A helical minibinder against a Cro/CI family regulator from Cardiobacterium hominis

This site asks a binder to handle two kinds of chemistry at once. Aromatic and aliphatic side chains, which favor burial, sit beside amides, basic groups and exposed backbone, which need polar partners once water is displaced. The target is a Cro/CI family transcriptional regulator from Cardiobacterium hominis, possibly just one domain of it.

Target: MLKKDVVAYFGNLNRAQKAIGLRSSGSAYLWGDRVPERSAIRFDRITKGALHYSPADYVQLPNDPVPPEKPAEQSEA

Starting binder, 85 residues: SAADREQRRRIADIRRLVERARREANGKLPPESEINNVDNRFVDAFKLVREAPISRRLVRELARLLREWMRLADRINREAARAAQ

All structures here are computed, and the effect of each edit is inferred from them rather than measured.

The binder meets the target with its second and third helices. Binder D39, F42, V43, L66 and M70 surround target Y29, while binder E32 pairs with target R15. Each trial edits the best design so far, the incumbent.

Trial 1 makes I35L in the second helix and L66T in the third. I35 rests against target N12, and L66 against target Y29. The predicted outcome for binding is a steep decline, with no dependable placement on the target. Small, polar threonine may leave the tyrosine poorly covered, though I35L could also contribute.

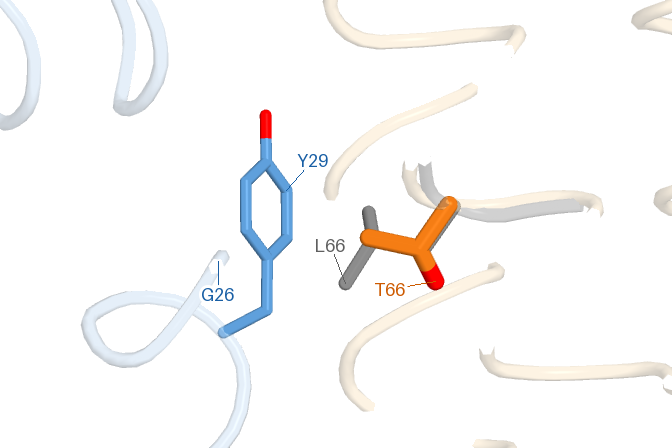
L66T near target G26 and Y29, overlaid on the earlier pose, with the old side chain gray, the new one orange and target residues blue. Here and below, any dashes link polar atoms that lie close in one sampled model; some don't hold up in repeat predictions, and the text doesn't count them.

Trial 2 combines N36E and A73K. N36 hydrogen-bonds to the backbone of target G11 and touches target N12; A73 lies against target N14. These edits presumably make the binder inferior to the incumbent, and its position becomes uncertain. Glutamate cannot donate a hydrogen bond as asparagine can, and lysine may crowd alanine's space.

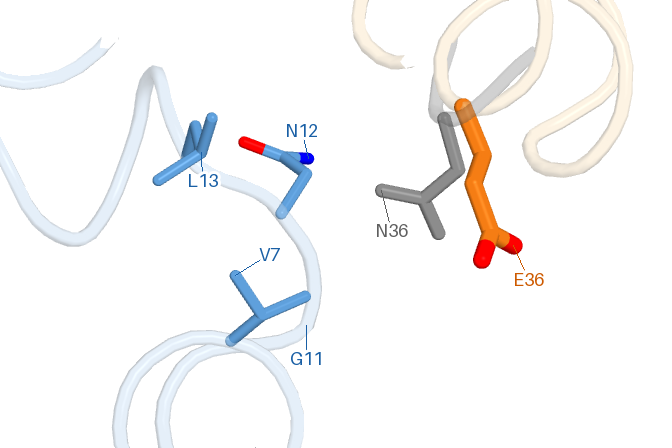
N36E overlaid on the earlier pose, beside target V7, G11, N12 and L13.

Trial 3 brings M70S and D74E to the third helix. M70 spans target S24, G26 and Y29, whereas D74 only grazes target N14 and K18. By the model's reckoning, this variant is a much weaker binder, with no settled pose. Serine probably leaves a gap, but the longer acid may share responsibility.

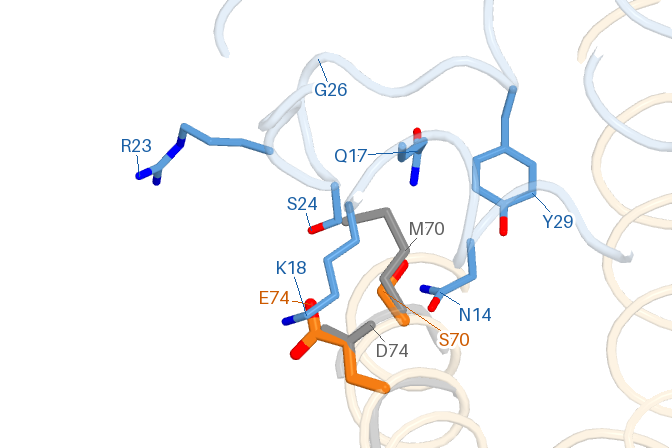
M70S and D74E with target N14, Q17, K18, R23, S24, G26 and Y29.

Trial 4 introduces F46Y and N77Q. F46, in the second helix, contacts target L30; N77, in the third, contacts target R15. The expected outcome is an improvement, and both edits carry forward. Y46 reaches target Y29 as well as L30, while Q77 only brushes R15. Binder N36 gains a hydrogen bond to target N12, and D39 gains one to target N14's backbone and packs against N12. Meanwhile, binder E32's hydrogen bond to N12 disappears, as does packing there by I35 and N36. Broader aromatic contact may help, but neither edit is isolated.

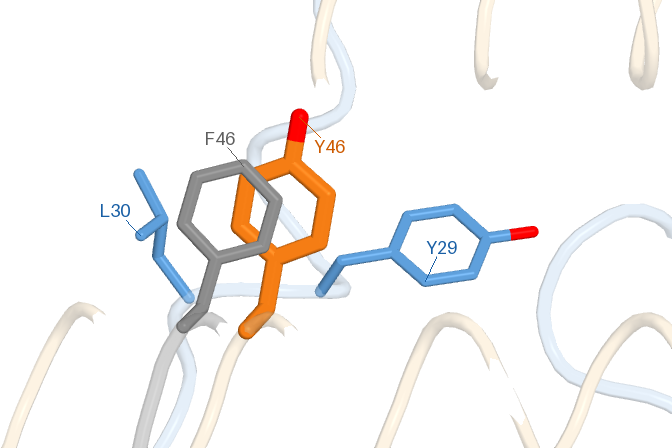
F46Y beside target Y29 and L30.

Trial 5 pairs F42Y with M70P. F42 leans on target Y29, and M70 now on target S24. For binding, the pair presumably leaves the design far behind the incumbent, and no reliable pose emerges. Proline tends to disrupt helices and, like serine, lacks methionine's reach. The added hydroxyl at 42 could also fit badly.

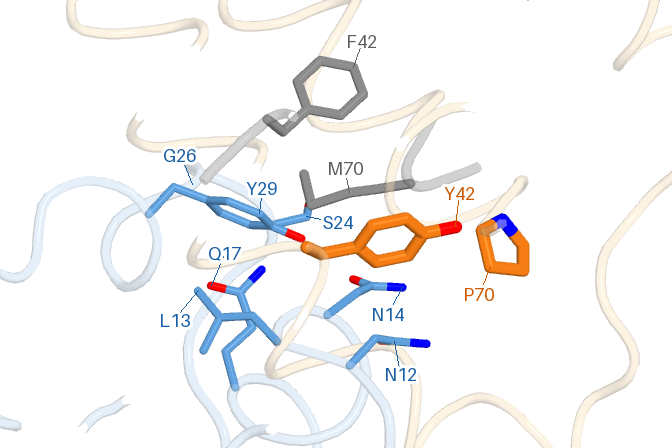
M70P and F42Y overlaid on the earlier pose, with target N12, L13, N14, Q17, S24, G26 and Y29.

Trial 6 makes R50K and L66M. R50, in the second helix, lies along target W31 and G32, while L66 touches target Y29. The model rates this variant a much weaker binder and cannot place it convincingly. Lysine keeps the charge but loses arginine's flat, hydrogen-bonding guanidinium; methionine keeps hydrophobicity but changes shape. Either difference might matter.

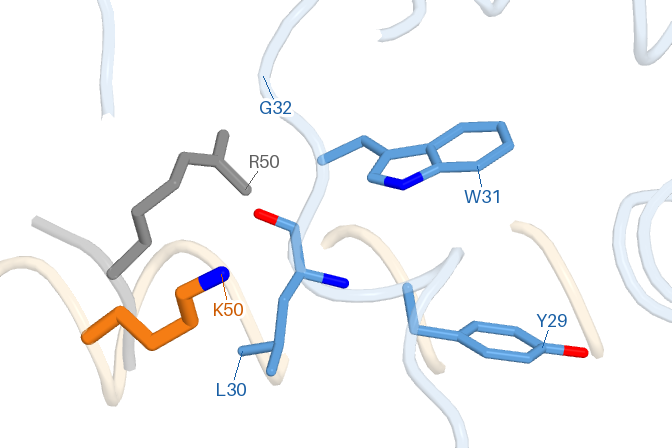
R50K overlaid on the earlier pose, near target Y29, L30, W31 and G32.

Trial 7 changes the second helix with E32K and I35M. E32 forms a salt bridge with target R15, and I35 skims target N12. The predicted result is a large decline, leaving the pose unresolved. Turning attraction to R15 into repulsion is a plausible cause, although I35M accompanies it.

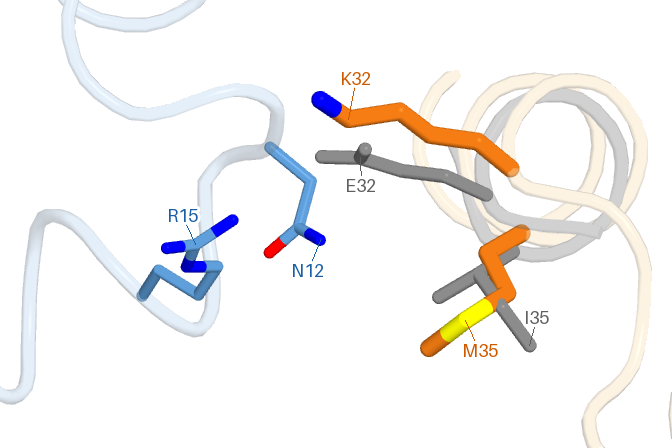
E32K and I35M overlaid on the earlier pose, beside target N12 and R15.

Trial 8 makes E79L alone, at a third-helix position with no consistent target contact. This edit presumably makes the binder superior to the incumbent, and it is kept. L79 also stays clear of the target, though binder R50 gains a hydrogen bond to target Y29's backbone. Local contacts do not explain the gain; leucine might steady the helix.

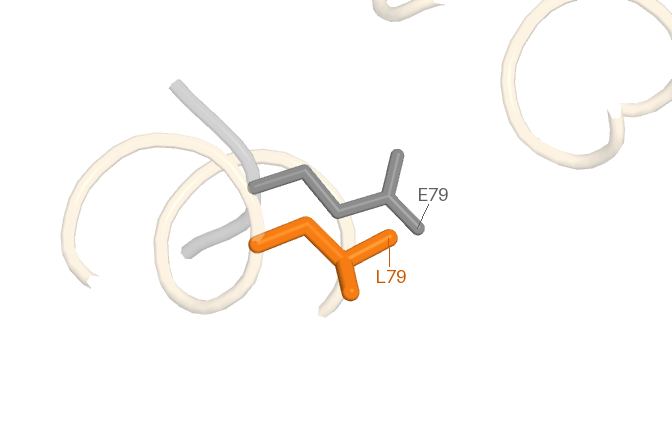
E79L, with no target residue near enough to draw.

Trial 9 makes V43S in the second helix, where valine nestles against target L13 and Y29. By the model's reckoning, the variant binds far more weakly, and its placement is unreliable. This single edit suggests that a small hydroxyl-bearing side chain cannot replace hydrocarbon against these residues.

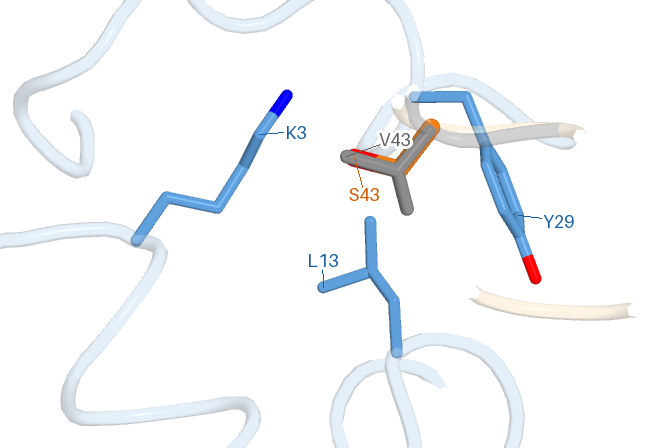
V43S overlaid on the earlier pose, with target K3, L13 and Y29.

Trial 10 combines V43I and Q77E. V43 contacts target L13 and Y29, and Q77 by now hydrogen-bonds to target K18. The computed outcome is an improvement, so both edits join the incumbent. I43 keeps valine's partners, and E77 forms a salt bridge with target R15. Fuller hydrophobic packing, charge pairing or both could account for the gain.

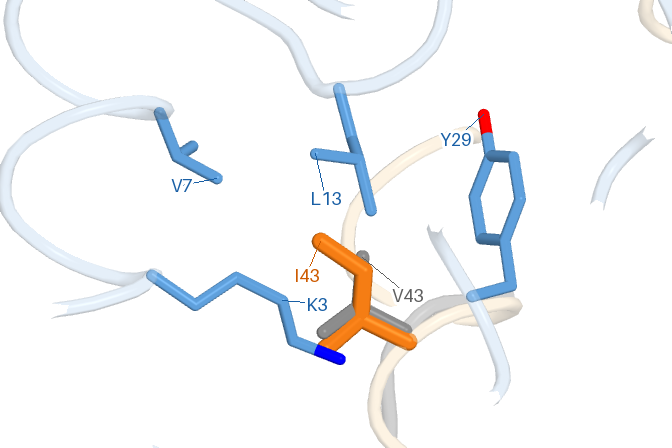
V43I among target K3, V7, L13 and Y29.

Trial 11 makes D39N and D74K. D39 touches target N12 and Y29, hydrogen-bonding to Y29 and to target L13's backbone. D74 hydrogen-bonds to target N14 and lies against target K18 in a salt bridge. The edits presumably leave binding far below the incumbent's, and no trustworthy pose remains. Asparagine may disturb the hydrogen bonds at 39, while lysine at 74 would repel K18.

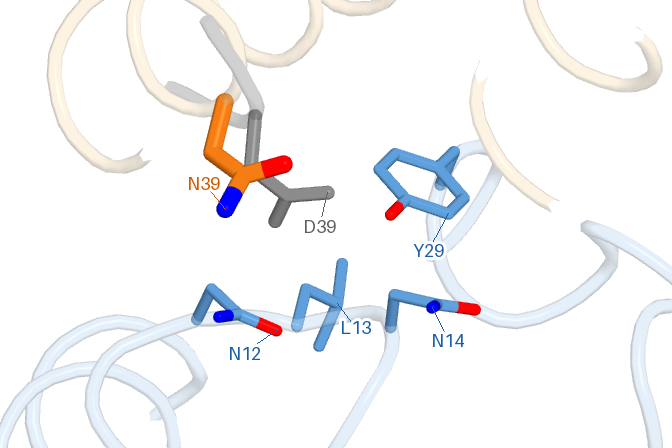
D39N overlaid on the earlier pose, with target N12, L13, N14 and Y29.

Trial 12 pairs P53R with D74N. P53 sits in a binder loop without lasting target contact, while D74 engages target N14 and K18. The model judges this variant a much weaker binder. It adopts a different pose, with N74 hydrogen-bonded to target R45's backbone and R53 still lacking a regular partner. Losing the loop's rigid proline or the salt bridge could be responsible.

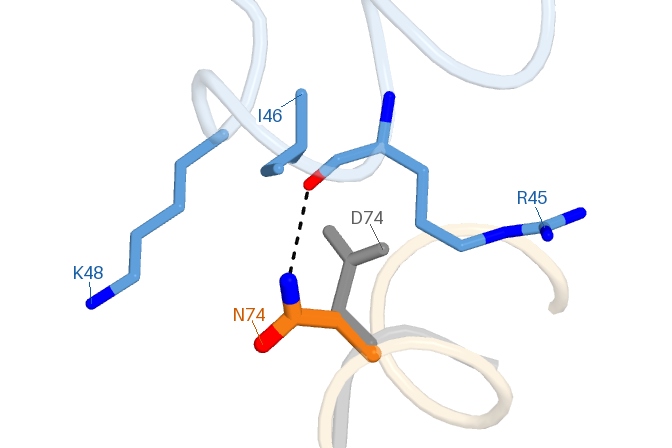
D74N with the old binder overlaid on the new pose, near target R45, I46 and K48.

Trial 13 combines I35V with D74N, changing the light touch on target N12 and the acid facing target N14 and K18. The predicted outcome is essentially no change, and the incumbent stays. V35 still grazes N12. N74 hydrogen-bonds to N14 and K18 and still packs against K18, apparently making up for the salt bridge.

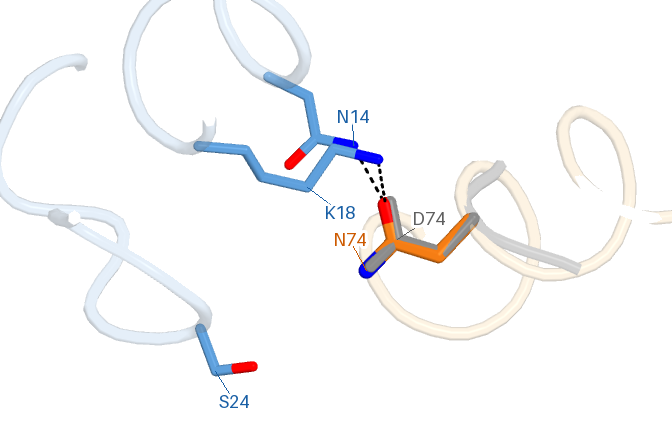
D74N beside target N14, K18 and S24.

Trial 14 makes K28G and D74N. Loop residue K28 has no regular target partner, and D74 again starts against target N14 and K18. Binding is presumably on par with the incumbent, which remains. G28 stays out of contact, and N74 repeats its hydrogen bonds. Asparagine being tolerated twice points toward P53R, or its combination with D74N, as the trouble in trial 12.

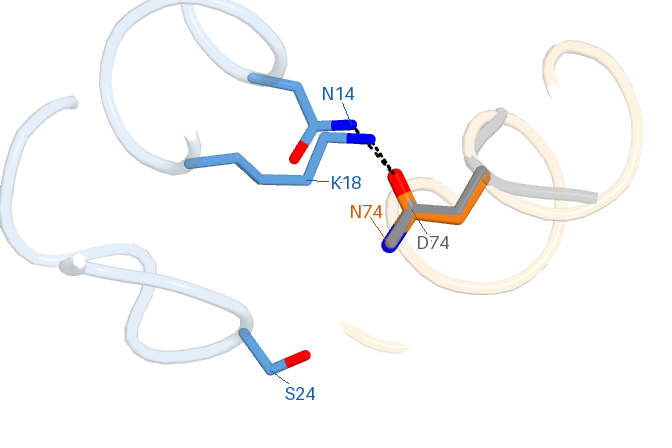
D74N with target N14, K18 and S24 in the K28G variant.

Trial 15 introduces S33A in the second helix and A63E in the third; neither original residue contacts the target consistently. By the model's reckoning, the variant is far weaker, with no clear pose. Interface contacts offer no explanation, though glutamate might disturb the binder's own packing.

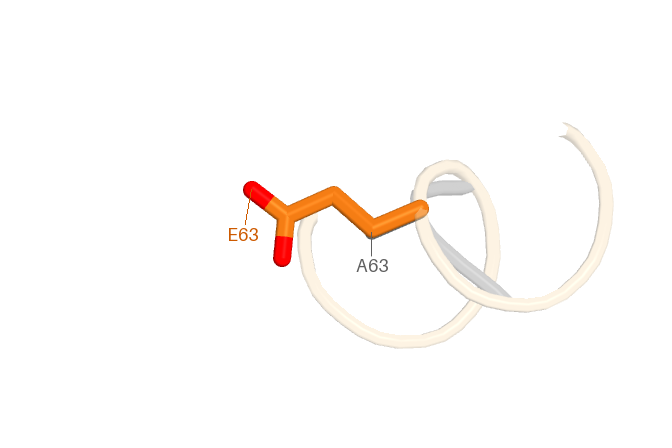
A63E overlaid on the earlier pose, with no target residue near enough to draw.

Trial 16 makes R22F and Y46F. R22, in the first helix, lacks a steady target partner, while Y46 contacts target Y29 and L30. The expected outcome is a large decline. F22 stays out of contact and F46 keeps both partners, but the pose shifts: binder R50, M70 and D74 lose their packing against target G32, S24 and K18, respectively. The missing hydroxyl may matter, consistent with trial 4, but R22F could equally be responsible.

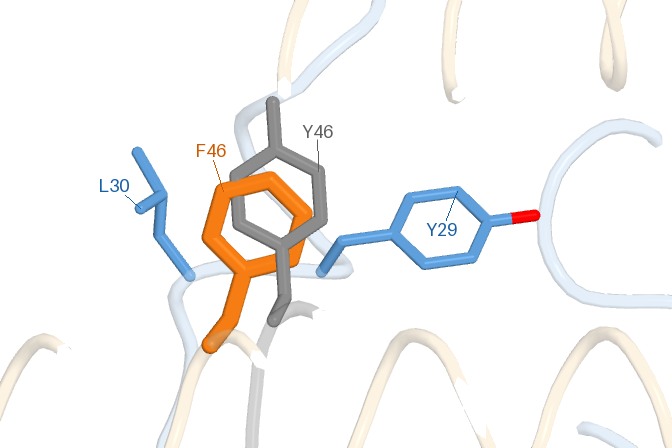
Y46F beside target Y29 and L30.

The overall best comes from trial 10 and carries V43I, F46Y, N77E and E79L. It is predicted to bind far better than the start, with a confidently modelled interface.

Final binder: SAADREQRRRIADIRRLVERARREANGKLPPESEINNVDNRFIDAYKLVREAPISRRLVRELARLLREWMRLADRIERLAARAAQ

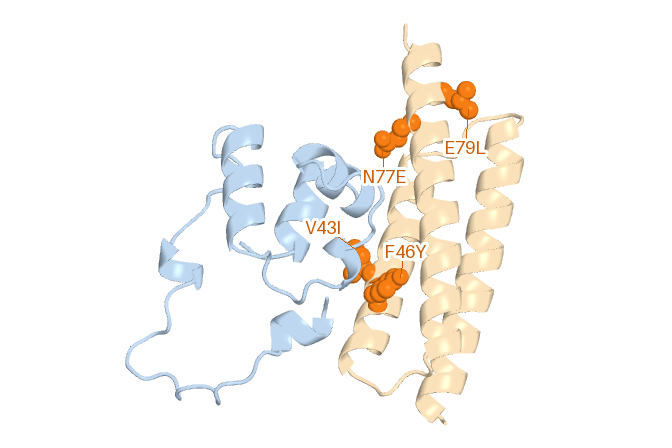
The final complex, with the target pale blue, the binder pale orange and side chains that differ from the start as orange spheres.

The predictions favor a snug, largely hydrophobic surround for target L13, Y29 and L30, supplied by binder F42, I43, Y46 and L66, with M70's long side chain covering target N14, S24 and G26. They favor polar partners around it: binder N36 and D39 for target G11 to L13 and Y29's hydroxyl, and R50 for the backbone of target Y29 and W31. Acids at binder 32 and 77 suit target R15, while aspartate or asparagine at 74 suits target N14 and K18.

The clearest thing to avoid is serine at binder 43. Paired edits also caution against shortening 66 or 70, placing lysine opposite target R15 or K18, and assuming that similar side chains are interchangeable at 39 or 50. Positions outside the interface deserve care too, since edits there move predicted binding in both directions.